Side-chain swaps in a minibinder against choline-phosphate cytidylyltransferase

The target was choline-phosphate cytidylyltransferase from Panagrolaimidae.

Target sequence: MALAFSENIPLRVESPKKGWKPRTLSEVQASDKEKVVRVYTDGVYDLFHPGHVQQLRQAKEAFPNVHLIVGVCTDEDTLKYKGCLPIMRTNERVEMVKQCKYVDEVMATPVFFPTVEFANYLEIDLVAHDSLPYQVPDSDDCYAPFKALDRFLSTERTPNVSTTEILDRILGELDNVKQRQILRNA

Starting binder: MSEEELEKEFDKYFDDYYRYNKNSVEFLFLYYEDTGLSIDEIDSEEYRDFIYDAAFEHFKFYYKNYNQ

Computed backbone of the complex, before any changes:
Amino acid sequence: MALAFSENIPLRVESPKKGWKPRTLSEVQASDKEKVVRVYTDGVYDLFHPGHVQQLRQAKEAFPNVHLIVGVCTDEDTLKYKGCLPIMRTNERVEMVKQCKYVDEVMATPVFFPTVEFANYLEIDLVAHDSLPYQVPDSDDCYAPFKALDRFLSTERTPNVSTTEILDRILGELDNVKQRQILRNA
Amino acid sequence: MSEEELEKEFDKYFDDYYRYNKNSVEFLFLYYEDTGLSIDEIDSEEYRDFIYDAAFEHFKFYYKNYNQ
């Protein structure tokens, strides 16, 4: 219980600036390379692994001057939308993402997937994610609004690196793990 | 624990929780989404009650799923 209430995510305390409007991917690609591009990406980031790092790197390095904001899905939303709890708690997953060198800001996101309203509230230009349609209740692809607005930045998944693959390796070593726990407790 | 007992335990932590979380993007965006009010339009008493209700649901969630 203490972890659920021990830390808050640093807040951008400023309201959105008057007159701010998002830039499309085409506009970013055509614009001054020195202007900061605000990019948002989201995920569960359970058992943070090199595949996560590579997608964050792609978002951060897509343009010369990116400010990368990462939304980590909460335990509650992950249970609601995916049917199971992550192995690591929200605060633990946020901490691991925070320590990744490509990440400028991290938060426990209030939304399981970004909406245009959410992105504009945070003054986000582009949403980055792999391009496969991501089905949620009431939509076949929660990223479709950003794709339609030319505000979607596609990243590539790293083959053969996943939370599931790590879990499979652990389960394949189950006897060794159990024996180590017995020796530690003896 | 009963919900009444859980709320009594939660009340011990809420003032600190509110102080640390009242300016979080999580609560400010959720309140804005619910009410249409920006940060300079928020009534602090109503906002505190909003956070209390959301935070108590969060507290119950963690009790149910992690402290069994």
């Amino acid at each position: 219980m203490a972890l659920a209430f021990s830390e808050n995510i640093p807040l951008r305390v400023e309201s959105p600036k008057k007159g701010w409007k998002p830039r499309t991917l085409s506009e970013v690609q055509a614009s001054d390379k020195e202007k900061v591009v605000r990019v948002y990406t989201d995920g569960v980031y359970d058992l943070f692994h090199p595949g996560h790092v590579q997608q964050l790197r792609q978002a951060k390095e897509a343009f010369p001057n990116v400010h990368l904001i990462v939304g980590v899905c909460t335990d509650e939303d992950t249970l609601k939308y995916k049917g199971c709890l992550p192995i690591m708690r929200t605060n633990e997953r946020v901490e691991m993402v925070k320590q990744c060198k490509y990440v400028d800001e991290v938060m426990a996101t209030p939304v399981f997937f970004p909406t245009v309203e959410f992105a504009n509230y945070l003054e986000i230009d582009l949403v980055a994610h792999d391009s496969l349609p991501y089905q949620v209740p009431d939509s076949d692809d929660c990223y479709a609004p950003f794709k339609a607005l030319d505000r979607f930045l596609s990243t590539e998944r790293t083959p053969n690196v996943s939370t599931t693959e790590i879990l499979d390796r652990i389960l394949g070593e189950l006897d060794n793990v159990k024996q180590r726990q017995i020796l530690r407790n003896a | 624990m009963s919900e009444e007992e859980l709320e009594k335990e939660f009340d011990k932590y809420f003032d600190d929780y509110y102080r640390y979380n009242k300016n979080s993007v999580e609560f400010l965006f959720l309140y804005y989404e619910d009410t249409g009010l920006s940060i300079d339009e928020i009534d602090s008493e109503e906002y505190r009650d909003f956070i209390y209700d959301a935070a108590f649901e969060h507290f119950k969630f963690y009790y149910k799923n992690y402290n069994q």

Every structure and every effect on binding described here was computed, and none was measured.

1. The first variant made the swaps Y17V, S24A and Y62E in the starting binder, our reference until something bettered it. Y17 had rested on target F5 and S24 had grazed target L11, while Y62 lay against target A4 and hydrogen-bonded to target D75 and T90. The swaps were predicted to impair binding severely. No reliable pose emerged, perhaps because E62 brought a negative charge toward target D75 just as two aromatic rings disappeared.

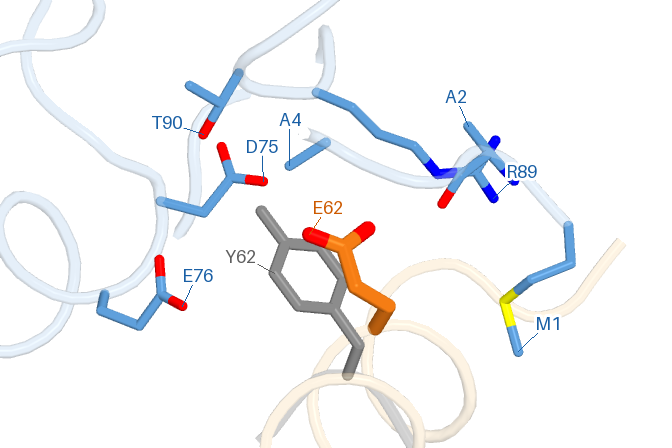
Y62E near target A4, D75 and T90, with the old side chain in gray, the new in orange and target residues in blue. These views use one predicted model apiece and draw its polar contacts as dashes; only those that persist from model to model count as bonds in the text.

2. Next came F61Y and Y66F in the binder's third helix. F61 had covered target D75, E76, L79 and L85, and Y66 had leaned on target L85 and R89. This variant underperformed the reference badly in silico and could not be placed with confidence. A hydroxyl may be costly beside the target's leucines, or the one removed from Y66 may have mattered.

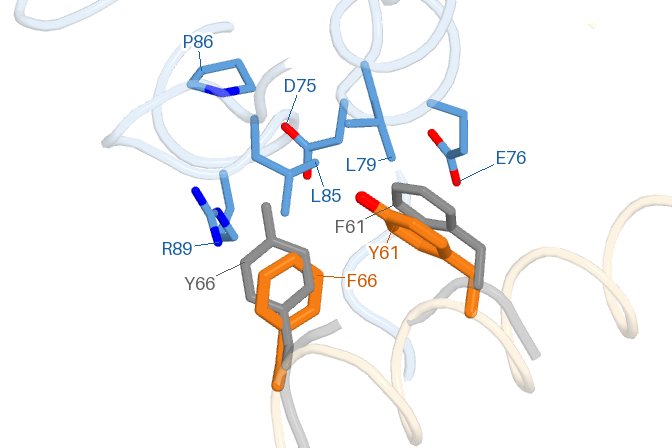
F61Y and Y66F beside target D75, E76, L79, L85 and R89.

3. N23M, S24F and N67R changed loop residues. N23 had sat against target L11, with S24 just reaching it, and N67 had brushed target M1. Binding was predicted to be greatly impaired. With no trustworthy pose, crowding by the bulky F24 was only a guess.

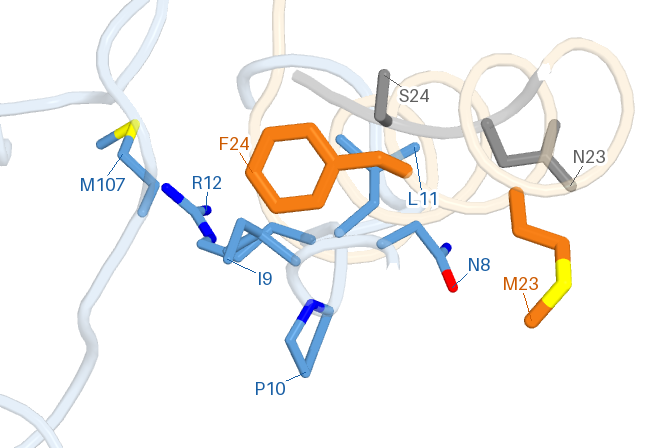
S24F and N23M, overlaid on the reference pose, near target I9, L11 and R12.

4. S24N, N65D and N67H altered N65, which lay on target L85, and the light touches of S24 and N67 on target L11 and M1. The variant underperformed in silico. H67 settled on target M1 and other contacts appeared, but N24 and D65 held nothing steadily, and binder F29 lost target V111. The lost hydrophobic packing may have outweighed the gains.

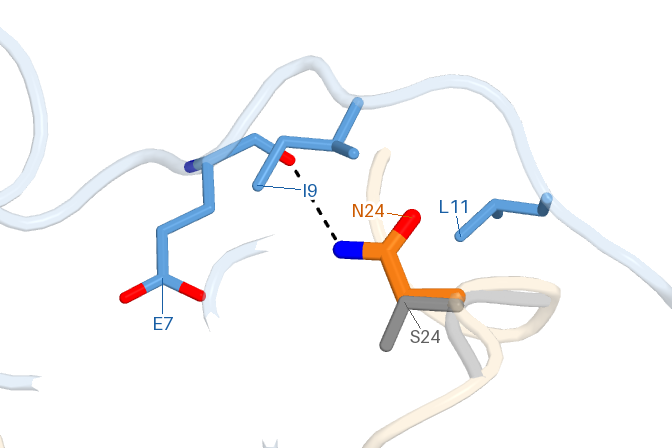
S24N with target E7, I9 and L11.

5. F10V, V25A and L28F came together. V25 had nestled among target L11, M107 and L122, L28 had skimmed target Y121, and F10 had no regular partner. These swaps were predicted to impair binding sharply, leaving no dependable pose. Alanine was plausibly too small for that hydrophobic patch, though it was not tested alone.

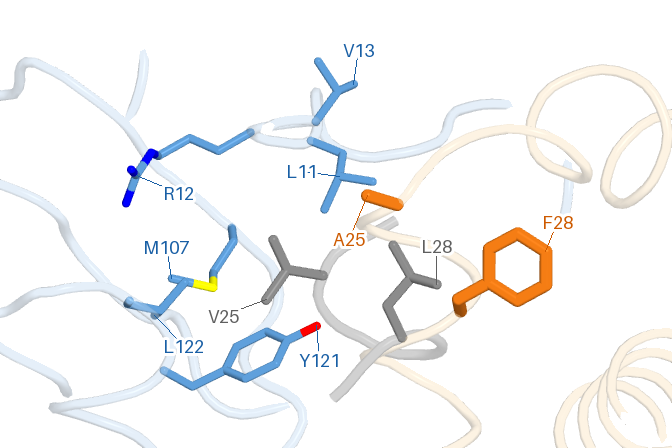
V25A and L28F, overlaid on the reference pose, near target L11, M107, Y121 and L122.

6. The next variant carried N21S, F61R and N65I. N21 had scarcely reached target N8, whereas F61 and N65 shared target L85. In silico it underperformed by a wide margin, and its placement was uncertain. Despite the acids nearby, arginine may have been a poor substitute for a ring lying on leucines.

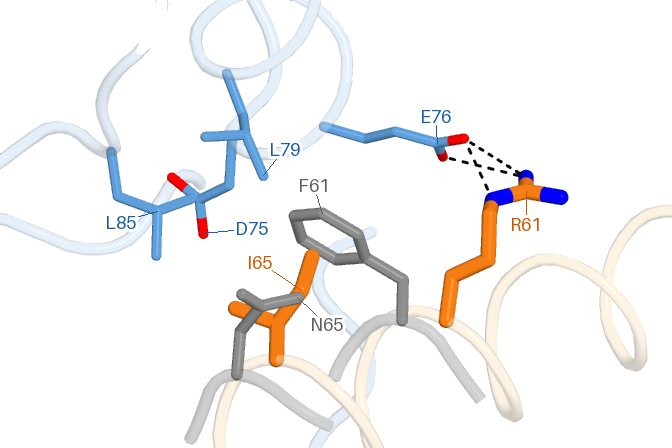
F61R and N65I beside target D75, E76, L79 and L85.

7. F29L was paired with I39W. F29, in the second helix, had been surrounded by target P110, V111, E117, F118 and Y121, while I39 grazed target V13 and S15. The pair was predicted to impair binding heavily. No convincing complex formed, possibly because leucine could not fill the ring's space.

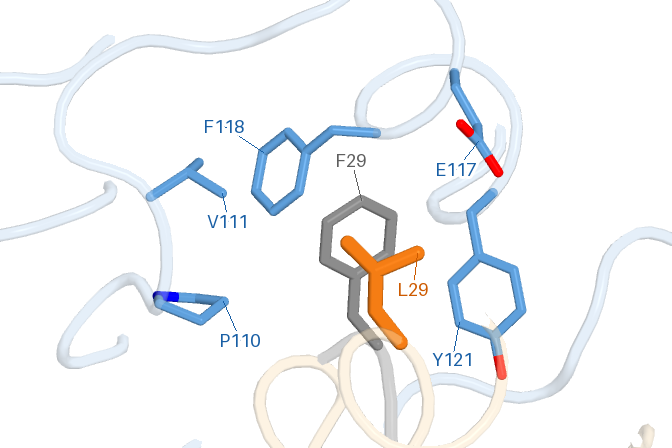
F29L among target P110, V111, E117, F118 and Y121.

8. N23I and F59W replaced residues resting on target L11 and M1, respectively. This variant greatly underperformed the reference in silico. Its pose was unresolved, and the earlier contacts did not explain so large a loss.

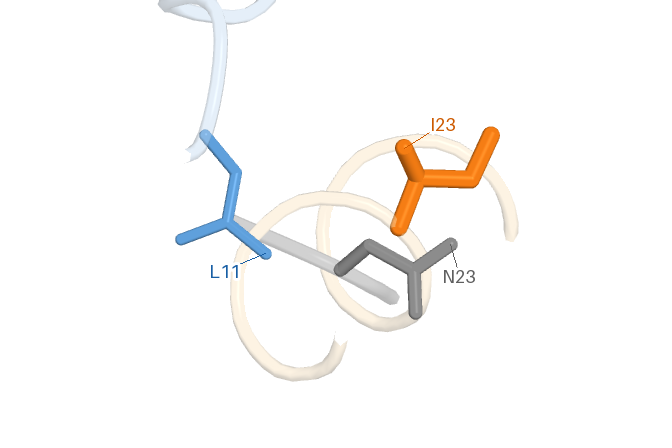
N23I, overlaid on the reference pose, next to target L11.

9. Y62R and N65E replaced the tyrosine bonded to target D75 and T90 and the asparagine on target L85. They were predicted to impair binding. R62 formed a salt bridge with target E7 and a hydrogen bond to the backbone of target F5, while E65 stayed on target L85. The new bonds apparently did not repay the loss of the tyrosine's contacts.

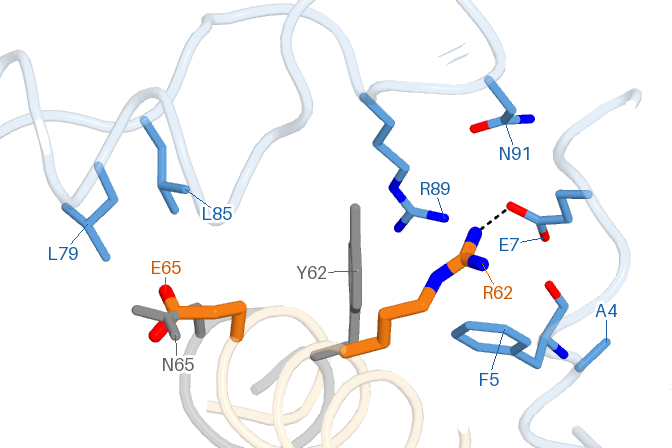
Y62R and N65E with target A4, F5, E7 and L85.

10. L30Y changed a residue lying on target P110, and Y62L again removed the tyrosine facing target A4, D75 and T90. The combination underperformed in silico. Y30 added a hydrogen bond to the backbone of target P110, but L62 lay on target L3 instead of the old partners. Leucine's lack of a ring and hydroxyl was a likely cost.

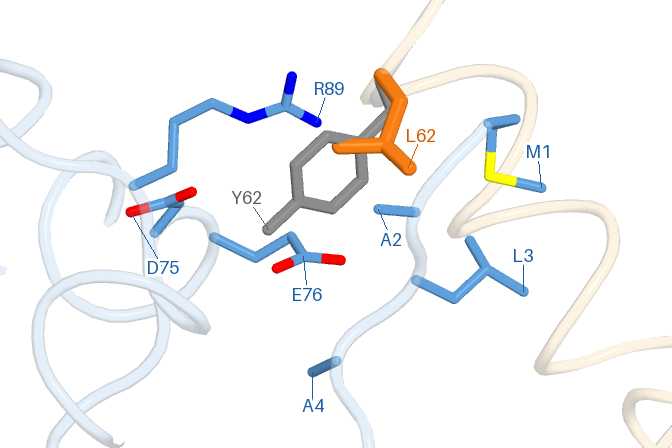
Y62L near target L3, A4 and D75.

11. E26Y and L28E both fell in the second helix, where E26 had rested on target P110 and L28 had skimmed target Y121. The swaps were predicted to improve binding, and both passed into the new reference. Y26 spread across target T74, A108, T109 and P110, whereas E28 only brushed target R12, V13 and Y121. The ring's broader packing probably helped, although neither swap was isolated.

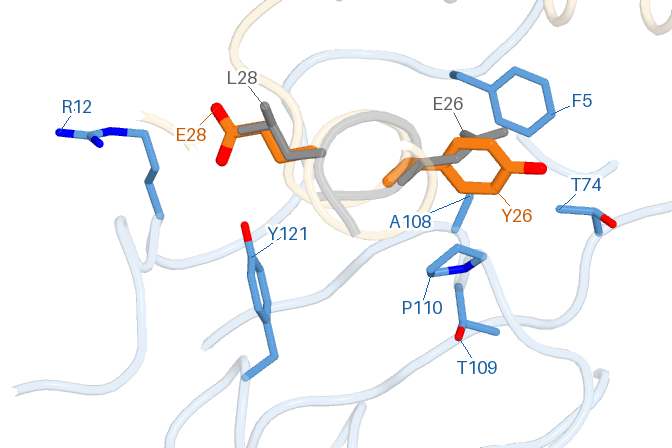
E26Y and L28E with target R12, T74, A108, T109, P110 and Y121.

12. F29V, F61K and N67W followed. F29 had occupied the site around target F118, F61 had covered target L79 and L85, and N67 had hardly met target M1. In silico the variant underperformed drastically, with no credible pose. Removing two well-packed rings was the likeliest cause.

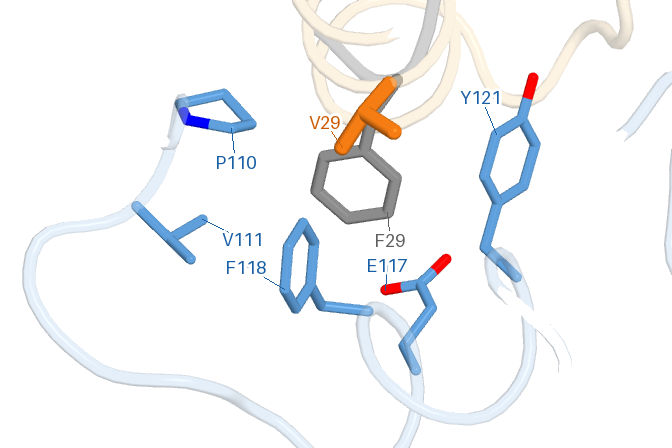
F29V, overlaid on the reference pose, among target P110, F118 and Y121.

13. S38V and I39P changed loop residues that had grazed target S15 and lain on target E14, respectively. Alongside them, H58K replaced a third-helix histidine that touched target F5 and hydrogen-bonded to target E76. This variant outperformed the reference in silico and succeeded it, carrying all three swaps forward. K58 made salt bridges with target E7 and E76, and binder Y62 gained target F5, while V38 and P39 made little contact. A flexible positive side chain between two acids could explain the gain, though the loop swaps may have contributed.

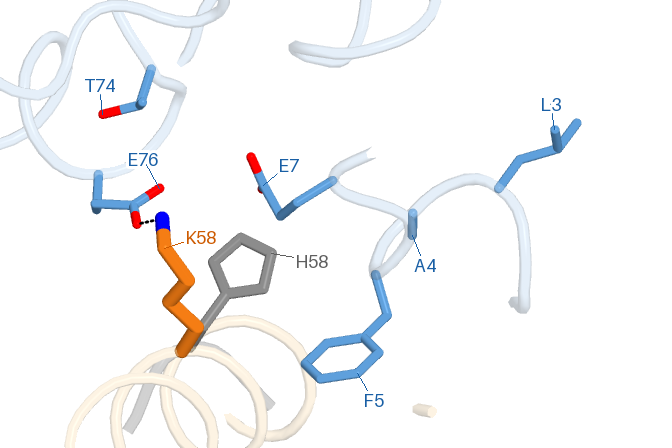
H58K with target F5, E7 and E76.

14. K22D, Y26H and F61W were then combined. K22 had no steady partner, Y26 had stretched from target I9 to P110, and F61 still covered target L79 and L85. Binding was predicted to be impaired. W61 kept the same neighbours, while H26 hydrogen-bonded to the backbone of target A108 but packed only against target P110. The smaller ring probably covered too little surface.

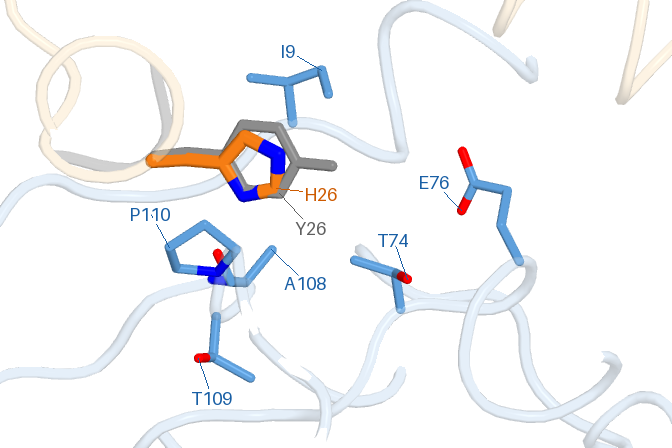
Y26H beside target I9, T74, A108, T109 and P110.

15. Y26D and F29Y altered two rings that shared target P110. The variant underperformed severely in silico and had no reliable pose. Aspartate presumably gave up the broad packing of Y26, and the extra hydroxyl on Y29 may not have fitted.

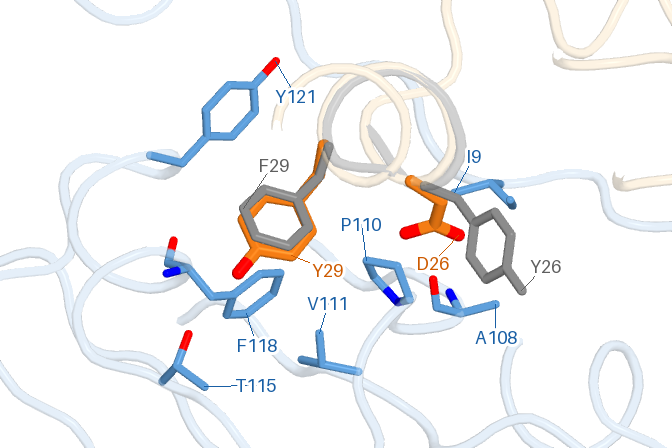
Y26D and F29Y, overlaid on the reference pose, near target A108, P110, F118 and Y121.

16. K22D and N23W lay in a loop where K22 had no lasting contact and N23 now only brushed target L11 and R12. The pair was predicted to impair binding. The binder shifted, with D22 forming a salt bridge to target K98 and W23 lying on target T74, T90 and A108. Binder Y17 lost target F5 and binder F29 lost target E117, so the move may have cost more than it brought.

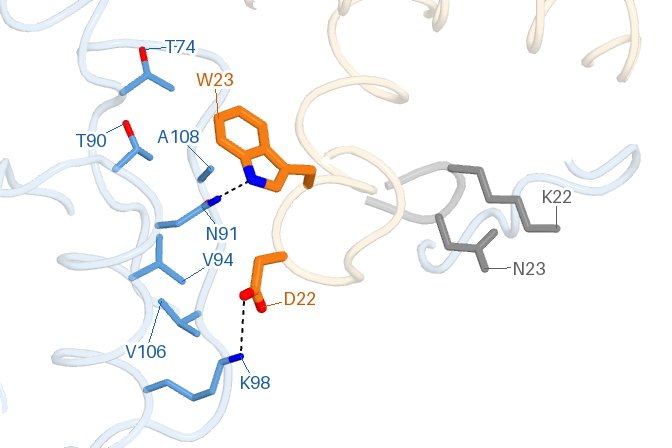
N23W and K22D near target T74, T90, K98 and A108, with the old binder laid onto the new pose.

17. K22D returned with V25P, replacing the unengaged lysine and a valine now set against target R12, M107 and L122. This variant underperformed in silico. D22 found no stable partner, and P25 only grazed target M107. Proline may have loosened the packing or disturbed the start of the second helix.

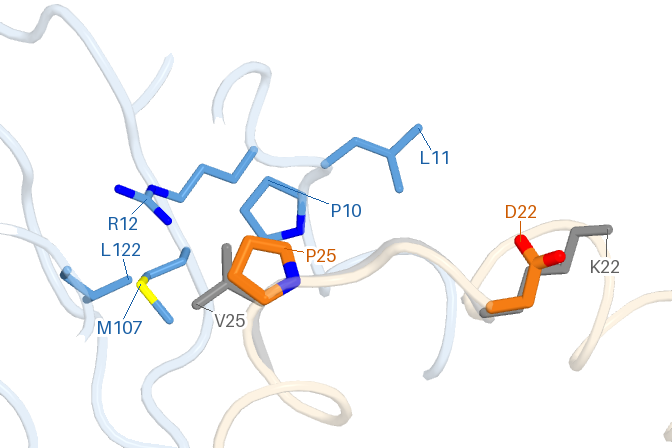
V25P and K22D with target R12, M107 and L122.

18. V25P, Y26H and F61W changed residues lying on the patches around target M107, P110 and L85, respectively. Together they were predicted to impair binding greatly. P25 and W61 stayed on their patches, H26 again traded packing for a backbone hydrogen bond, and binder Y62 lost target F5. Several losses may have added up, but the contacts did not fully explain the size of the drop.

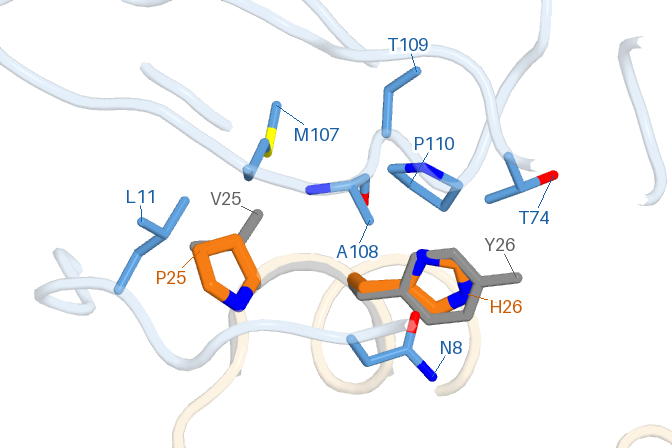
Y26H and V25P near target L11, M107, A108 and P110.

The best design was variant 13, which carried E26Y, L28E, S38V, I39P and H58K. It far outperformed the starting binder in silico, and its interface was predicted with confidence.

Final binder: MSEEELEKEFDKYFDDYYRYNKNSVYFEFLYYEDTGLVPDEIDSEEYRDFIYDAAFEKFKFYYKNYNQ

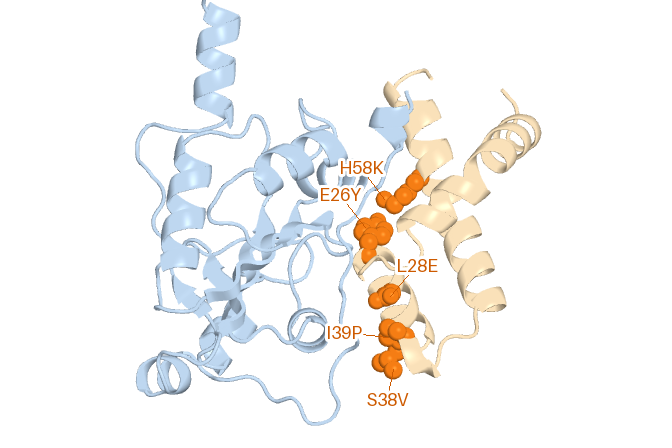
The final complex, with the target in pale blue, the binder in pale orange and side chains that differ from the start as orange spheres.

On the binder's second helix, the predictions favored broad hydrophobic packing: valine at 25 against target M107 and L122, tyrosine at 26 across target A108 to P110, and phenylalanine at 29 beside target F118 and Y121. On the third helix, they favored a positive lysine at 58 between target E7 and E76, phenylalanine at 61 on target L79 and L85, tyrosine at 62 hydrogen-bonded to target D75, and tyrosine at 66 on target L85 and R89. Binder F10, Y13, Y17 and F59 completed the interface with aromatic rings around target F5.

The predictions disfavored variants that shrank the rings at binder positions 26, 29, 61 and 62 or replaced them with charges, added a hydroxyl at 29 or 61, put alanine or proline at 25, or made position 23 hydrophobic. Because swaps always came in groups, each preference remained an inference. Overall, the predictions favored keeping the aromatic packing intact, since a new hydrogen bond or salt bridge seldom made up for losing it.